Client: A leucine sits among charged residues on a helix of my target, a bacterial two-component response regulator, and I have a nanobody design against that surface.

The target is: MKILFIEDHPLKQAQINKFVVENFSDCQIESKNSYISGLKELIKNHSNYDVLLLDISMPNYDISSEDSGGDWMPLAGKNILKEMYLRDIPTKAIVVTMHGSFDDGTKITELDSELKKEFSDNYIGYVFYSQLNEDWKDKICQLLKTFEK

The starting nanobody is: DVQLVESGGGLVQAGGSLRLSCAASGFTLSSHRMYWGRQAPGKGREWVSGIKGDGNRKAYASSVKGRFTISRDNAKNTLYLQMNNLKPEDTALYYCVKGNDHKNVQFLFVGEYFYWGQGTQVTVSS

Predicted complex (target, then binder):
């Protein structure tokens, strides 16, 4: 099983990498730390990966501010899914997020329903990651087990 | 030579509508993903909408979803953006962008457009 992990939070990335490698034999993880590097890897090499782990945590935007669209990458993980959709990239994606809700009051469960509807070809589900517990470990194993041979 | 020529901009009151056109030449429109982008004064470039070569997939920025519609007429080699319920914050220079769908060709178009036109100005008054 080969995983692409798009994540910029060093501790979260290291903990998830360690856990997955320890719990899935013959698993390889390639990590990218930005929207641009992650999307370039998908465009070039998506056929080399079985599954994408994707952070779509929003920056600390005030949703009601004049910065509603800003630069072309205001919602990096969601924009990766949009580009995958427009490019027919079939890679399955699991969202790994530290946020139960977003600045506009949207909850992760509402985002999950939206992503399942809009990106049904790619999006499988989400993992809520917290440094304060280990609940994410069982969830990530549950979702990744479908890609074991 | 690849050329993209935008038209249909102008001054419109809030709540109004405009339809932008992008006439493409030097390539076959149906072979490429196309995009609309915009740039407000003093701000960075903003991704607005994208459409697949055959037109069967469309995506929108959250700020315009439900109000804007991207479309293409491949026989006329023309891309469109229908803009409804316009708001003052939609005021910007709008430009179309040619995407590159061929994965064997390494072009940097993430955050940077491969080709774009000069743009057409849209001004929304309150």
């Amino acid at each position: 099983m080969k995983i692409l992990f798009i994540e910029d939070h060093p501790l979260k990335q290291a903990q998830i990498n360690k856990f997955v490698v320890e719990n899935f034999s013959d698993c390889q993880i390639e990590s990218k730390n930005s929207y641009i590097s992650g999307l370039k890897e998908l465009i070039k090499n998506h056929s080399n990966y079985d599954v994408l782990l994707l952070d779509i945590s929003m920056p600390n935007y005030d949703i009601s501010s004049e910065d509603s669209g800003g630069d072309w990458m205001p919602l990096a993980g969601k924009n990766i899914l949009k580009e995958m959709y427009l490019r027919d990239i079939p890679t399955k994606a699991i969202v790994v997020t530290m946020h139960g809700s977003f600045d506009d009051g949207t909850k992760i469960t509402e985002l999950d329903s939206e992503l399942k509807k809009e990106f049904s070809d790619n999006y499988i589900g989400y993992v809520f990651y917290s440094q304060l517990n280990e609940d994410w470990k069982d969830k990530i194993c549950q979702l990744l087990k479908t890609f074991e041979k | 030579d690849v050329q993209l020529v935008e038209s249909g901009g102008g001054l419109v009151q809030a709540g109004g509508s405009l339809r932008l056109s992008c006439a493409a030449s030097g390539f076959t429109l149906s072979s490429h993903r196309m995009y609309w982008g915009r740039q407000a004064p003093g701000k960075g470039r903003e991704w607005v909408s994208g459409i697949k070569g055959d037109g069967n997939r469309k995506a929108y920025a959250s700020s315009v979803k439900g109000r804007f519609t991207i479309s293409r007429d491949n026989a006329k080699n023309t891309l469109y953006l229908q803009m409804n319920n316009l708001k003052p914050e939609d005021t910007a220079l709008y430009y179309c962008v040619k995407g590159n769908d061929h994965k064997n060709v390494q072009f940097l178009f993430v955050g940077e457009y491969f080709y774009w036109g000069q743009g057409t100005q849209v001004t929304v008054s309150s």

How do they meet?

Consultant: That leucine is target L86, numbering each chain sequentially, without an antibody scheme. Binder R33 and A59 lie against it, which puts R33 near the like charge of target R87. Binder K52 and R57 form salt bridges with target D88, and binder Y35 hydrogen-bonds to target E83. All structures and outcomes here come from computation, not laboratory measurement.

Client: What does Q106T/G111D/Y113L do in the binder's CDR3?

Consultant: It ranks better and becomes the working design. Y113 has no stable contact, whereas L113 nestles against target I36, L39 and K40, a plausible home for an aliphatic side chain. The pose shifts, and the backbone of binder F109 gains a hydrogen bond to K40. Neither T106 nor D111 engages the target, so leucine is the likeliest contributor, though its effect isn't isolated.

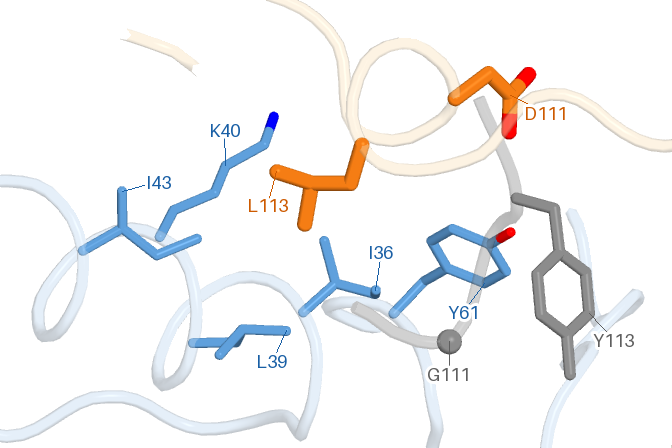
Y113L and G111D near target I36, L39 and K40, with the old binder laid onto the new pose, old side chains gray, new ones orange and target residues blue. These views use one predicted model apiece and draw its polar contacts as dashes; only those that persist from model to model count as bonds in the text.

Client: How about R57K/K58N in CDR2, together with F114N in CDR3?

Consultant: That variant scores far below the working design. K57 keeps arginine's contacts and position 58 stays peripheral, but N114 gives up phenylalanine's packing against target E83. The pose moves, and binder W47 loses its contacts with target W72, N79 and E83. Losing the ring may be what unsettles the interface.

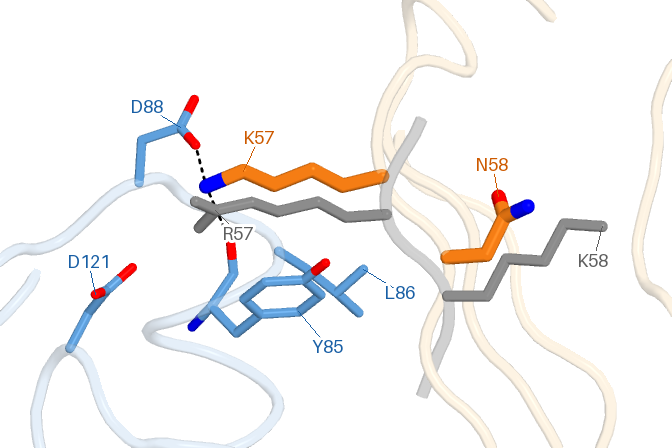
R57K and K58N beside target Y85, L86 and D88.

Client: And R33G/D111E/F114Y?

Consultant: Predicted binding is greatly reduced. Glycine in CDR1 removes the like charge near target R87, but also the packing against L86 and R87. Y114 adds hydrogen bonds to target Y35 and E83, while E111 only grazes target Y61. The lost packing may outweigh those gains.

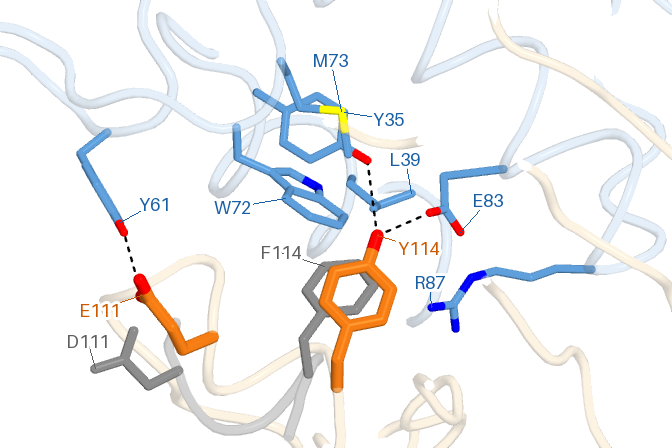
F114Y and D111E with target Y35, Y61 and E83.

Client: What happens with G50I/F107Q?

Consultant: It ranks far worse, and no reliable pose emerges. In the working design, CDR2 residue G50 just brushes target L86, and CDR3 residue F107 rests on target K40. Isoleucine could crowd L86, or the missing ring could matter.

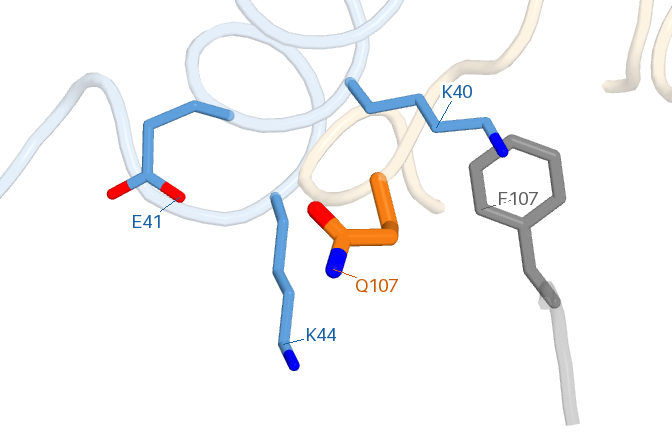
F107Q laid onto the earlier pose, near target K40, E41 and K44.

Client: How does R57G/V110F fare?

Consultant: It scores below the working design. R57 lies along target Y85, hydrogen-bonds to its backbone and pairs with D88, all of which glycine forfeits. F110 keeps valine's contact with target I36 and adds Y61, apparently too little to compensate.

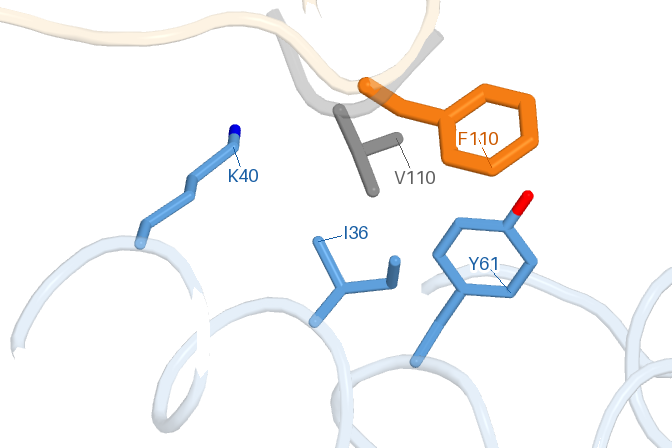
V110F among target I36, K40 and Y61.

Client: What about R57T/F114Y?

Consultant: This one ranks far worse. T57 still touches target Y85 but lacks the hydrogen bond and salt bridge, suggesting that the spot suits a long, positive side chain. Y114 hydrogen-bonds to target Y35 and E83 and moves its packing from E83 to W72, while binder W47 loses its own bond to E83.

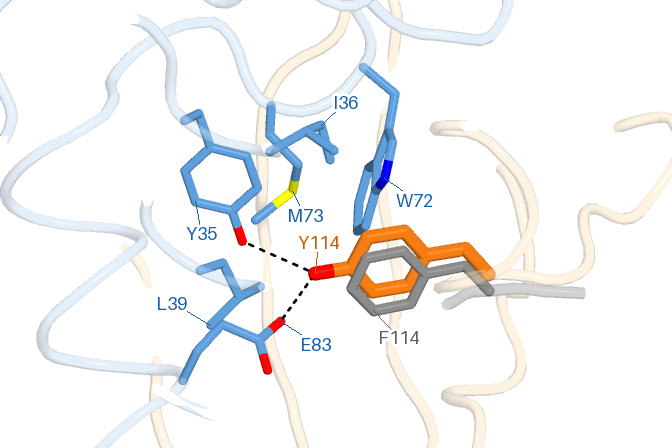
F114Y with target Y35, W72 and E83.

Client: And K58T/F107T?

Consultant: Predicted binding is essentially unchanged, so the working design stays. Either residue at 58 only skims target Y85 and L86. T107 drops the ring's contact with target K40, which therefore seems dispensable.

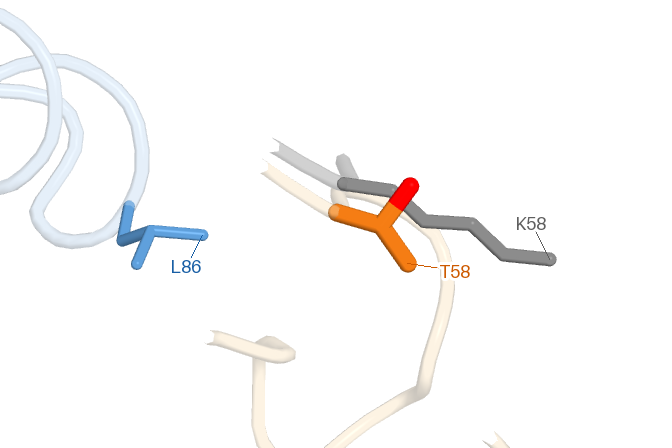
K58T next to target L86.

Client: What comes of two arginines, K58R/N100R?

Consultant: The variant scores far below the working design. Position 58 remains marginal, and R100 in CDR3 loses asparagine's faint touch on target R87. The pose shifts, separating binder W47 from target W72 and N79 and breaking binder F109's bond to target K40. Extra positive charge near R87 is a possible cause.

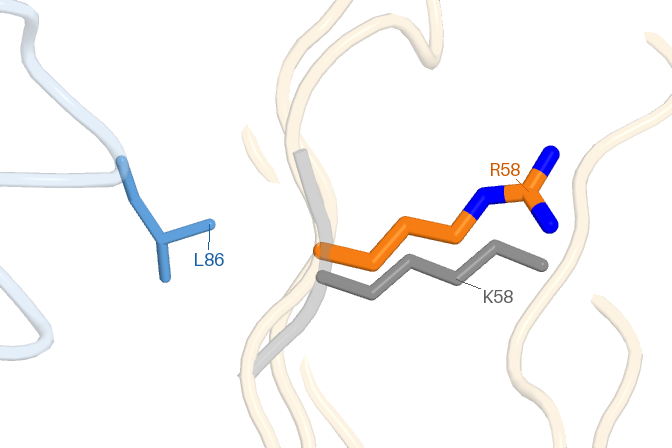
K58R next to target L86.

Client: Where does K52I/N100Q/F109Y land?

Consultant: Far below the working design, with no dependable pose. Isoleucine cannot reproduce K52's salt bridge to target D88, which makes it a suspect. N100's contact is slight and F109 bonds through its backbone, but neither of their mutations can be cleared.

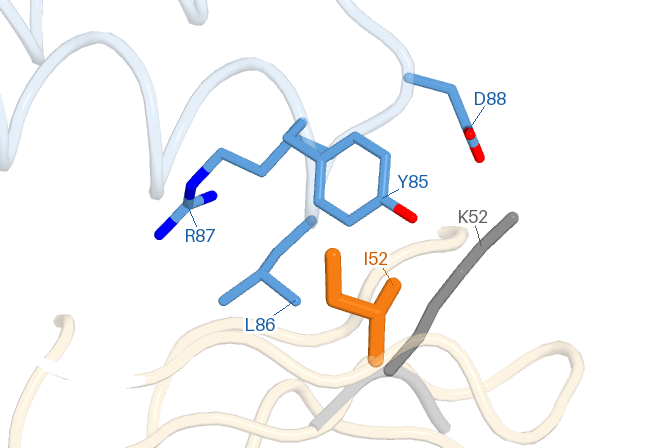
K52I laid onto the earlier pose, near target Y85, L86, R87 and D88.

Client: What about G50D/N100I?

Consultant: Predicted binding is sharply reduced, and the binder cannot be placed with confidence. G50 and N100 make only glancing contact with target L86 and R87, respectively. Aspartate may force both bulk and charge against the leucine, although N100I could contribute.

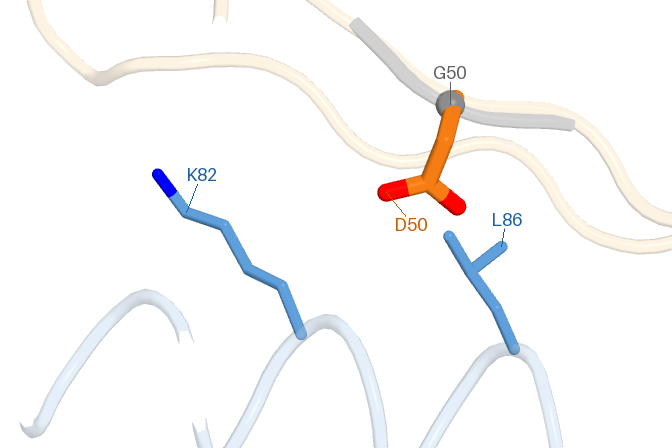
G50D laid onto the earlier pose, by target K82 and L86.

Client: How does R57K/G99D do?

Consultant: It scores above the working design and replaces it. G99 in CDR3 has no lasting contact, but D99 forms a salt bridge with target R87. K57 preserves arginine's interactions with target Y85 and D88. The new charge pair probably explains the gain, which comes despite lost packing on target W72 and the loss of binder F109's hydrogen bond.

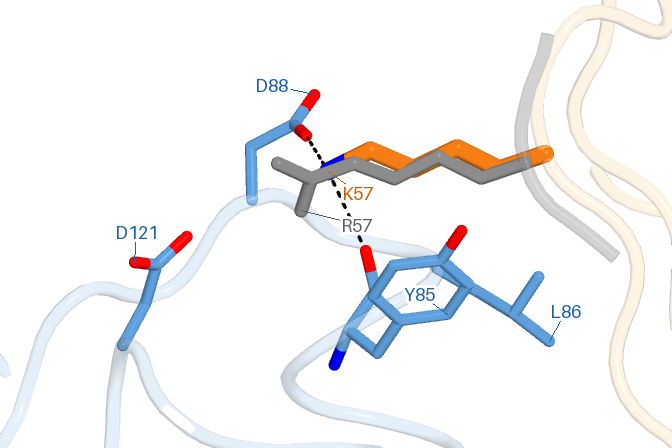
R57K with target Y85, L86 and D88.

Client: And E112T/F114H on that background?

Consultant: It ranks worse. F114 by now lies against target I36 and L39, and the more polar histidine holds neither. Position 112 stays out of contact. As the pose shifts, binder L113 leaves target L39 and binder S62 loses a hydrogen bond to target E114. I infer that phenylalanine helps seat CDR3 on this hydrophobic patch.

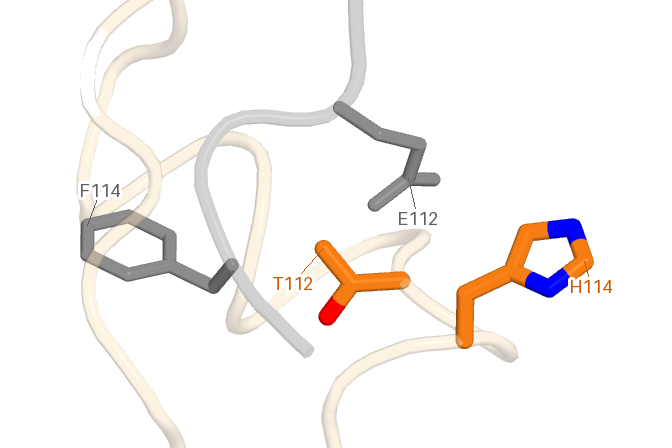
F114H and E112T, with the old binder laid onto the new pose and no target residue near enough to draw.

Client: What does G50R/F114W give?

Consultant: A far worse ranking and no trustworthy pose. Both mutations add bulk, arginine beside target L86 and tryptophan where phenylalanine meets target I36 and L39. Crowding at either place could be responsible.

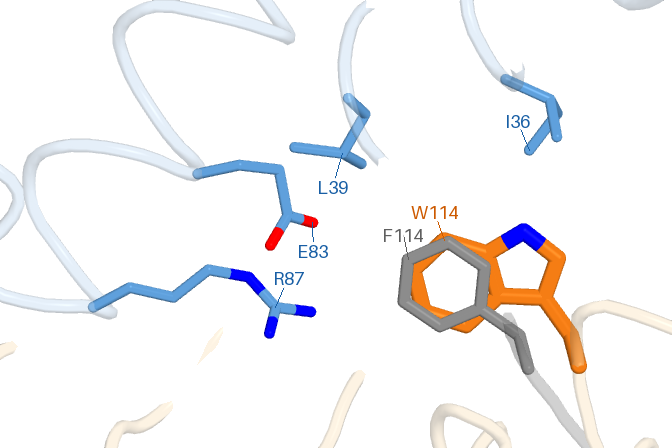
F114W laid onto the earlier pose, near target I36, L39, E83 and R87.

Client: How about K58T/D101V/E112D?

Consultant: Predicted binding is improved, and this becomes the working design. V101 lightly touches target I43 and R87, where aspartate has no steady partner, and the backbone of binder D111 gains a hydrogen bond to target K40. T58 stays marginal and D112 unengaged. These small changes don't clearly explain the gain.

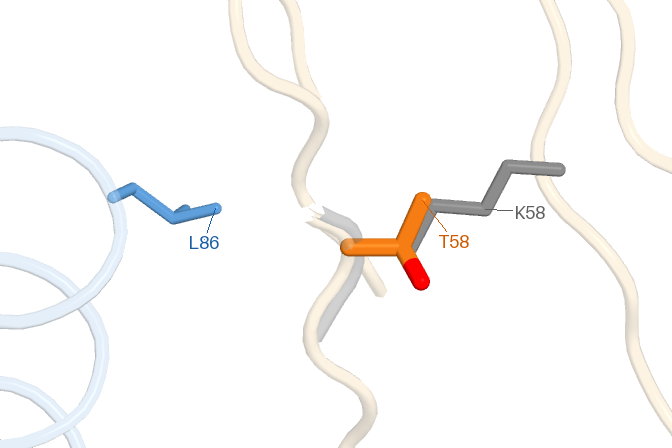
K58T alongside target L86.

Client: What is the effect of R33W/Y35R/F107Q?

Consultant: The variant scores below the working design. W33 keeps the packing on target L86 and R87 and adds a hydrogen bond to L86's backbone. Binder R35 trades tyrosine's hydrogen bonds to target E83 and R87 for a salt bridge with E83, but sits near positive R87. Binder D99 ends up near negative E83, and Q107 loses phenylalanine's contact with target K44. The like charges may outweigh the new bonds.

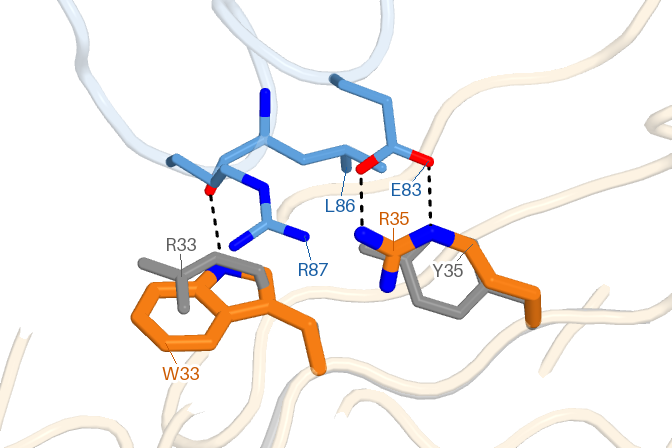
Y35R and R33W facing target E83, L86 and R87.

Client: And G50P/I51Y/L113E?

Consultant: It ranks far worse, without a credible pose. Glutamate puts a charge where leucine fits against target L39, K40 and I43. Proline and tyrosine could also distort CDR2, where G50 and I51 skirt target L86. The causes can't be separated.

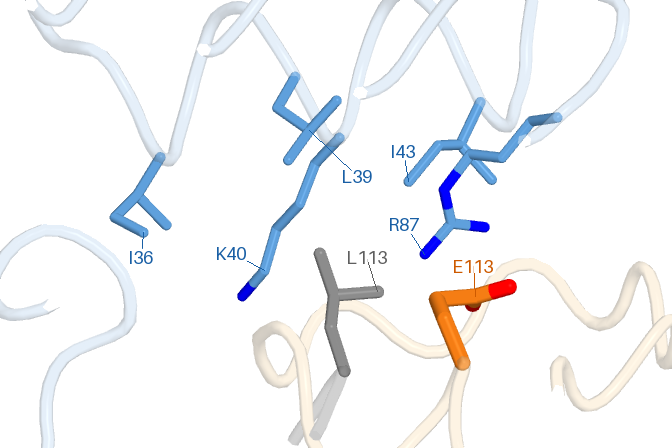
L113E near target I36, L39, K40 and I43.

Client: What about L29F/L108I?

Consultant: It ranks about level with the working design and isn't carried forward. Position 29 in CDR1 makes no consistent contact either way. I108 reaches target I43, which leucine doesn't, but with no evident benefit.

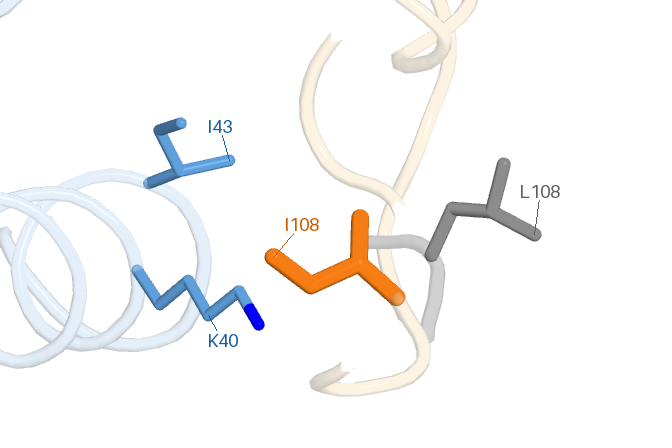
L108I beside target K40 and I43.

Client: Which design comes out best overall?

Consultant: The one carrying R57K/K58T/G99D/D101V/Q106T/G111D/E112D/Y113L. It ranks far better than the start, and its interface is predicted with confidence.

Its sequence is: DVQLVESGGGLVQAGGSLRLSCAASGFTLSSHRMYWGRQAPGKGREWVSGIKGDGNKTAYASSVKGRFTISRDNAKNTLYLQMNNLKPEDTALYYCVKDNVHKNVTFLFVDDLFYWGQGTQVTVSS

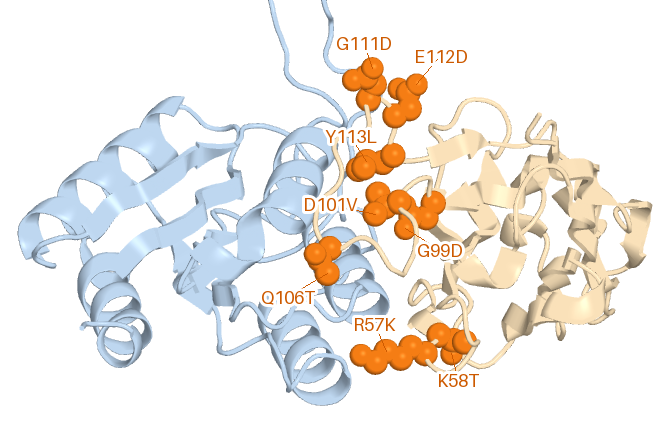
The whole final complex, target pale blue and binder pale orange, with side chains that differ from the start as orange spheres.

Client: So what does this target want from a binder?

Consultant: The predictions favor complementary charges around target L86: lysine at binder 52 and lysine or arginine at 57 for target D88, and aspartate at 99 for target R87. Binder Y35 supplies hydrogen bonds to target E83 and R87, while binder R33, W47 and A59 cover the leucine. The framework helps further, with binder Y60, S62 and K65 bonding to target K82, E114 and E118, respectively. On the target helix bearing I36, L39 and I43, the favored partners are hydrophobic, leucine at binder 113 and phenylalanine at 114.

The predictions argue against shortening binder 33 or 57, making 113 or 114 polar, or adding positive charge near target R87. They also favor keeping glycine at binder 50, since every variant replacing it lacks a reliable pose. Because the mutations always come in groups, each of these preferences remains an inference.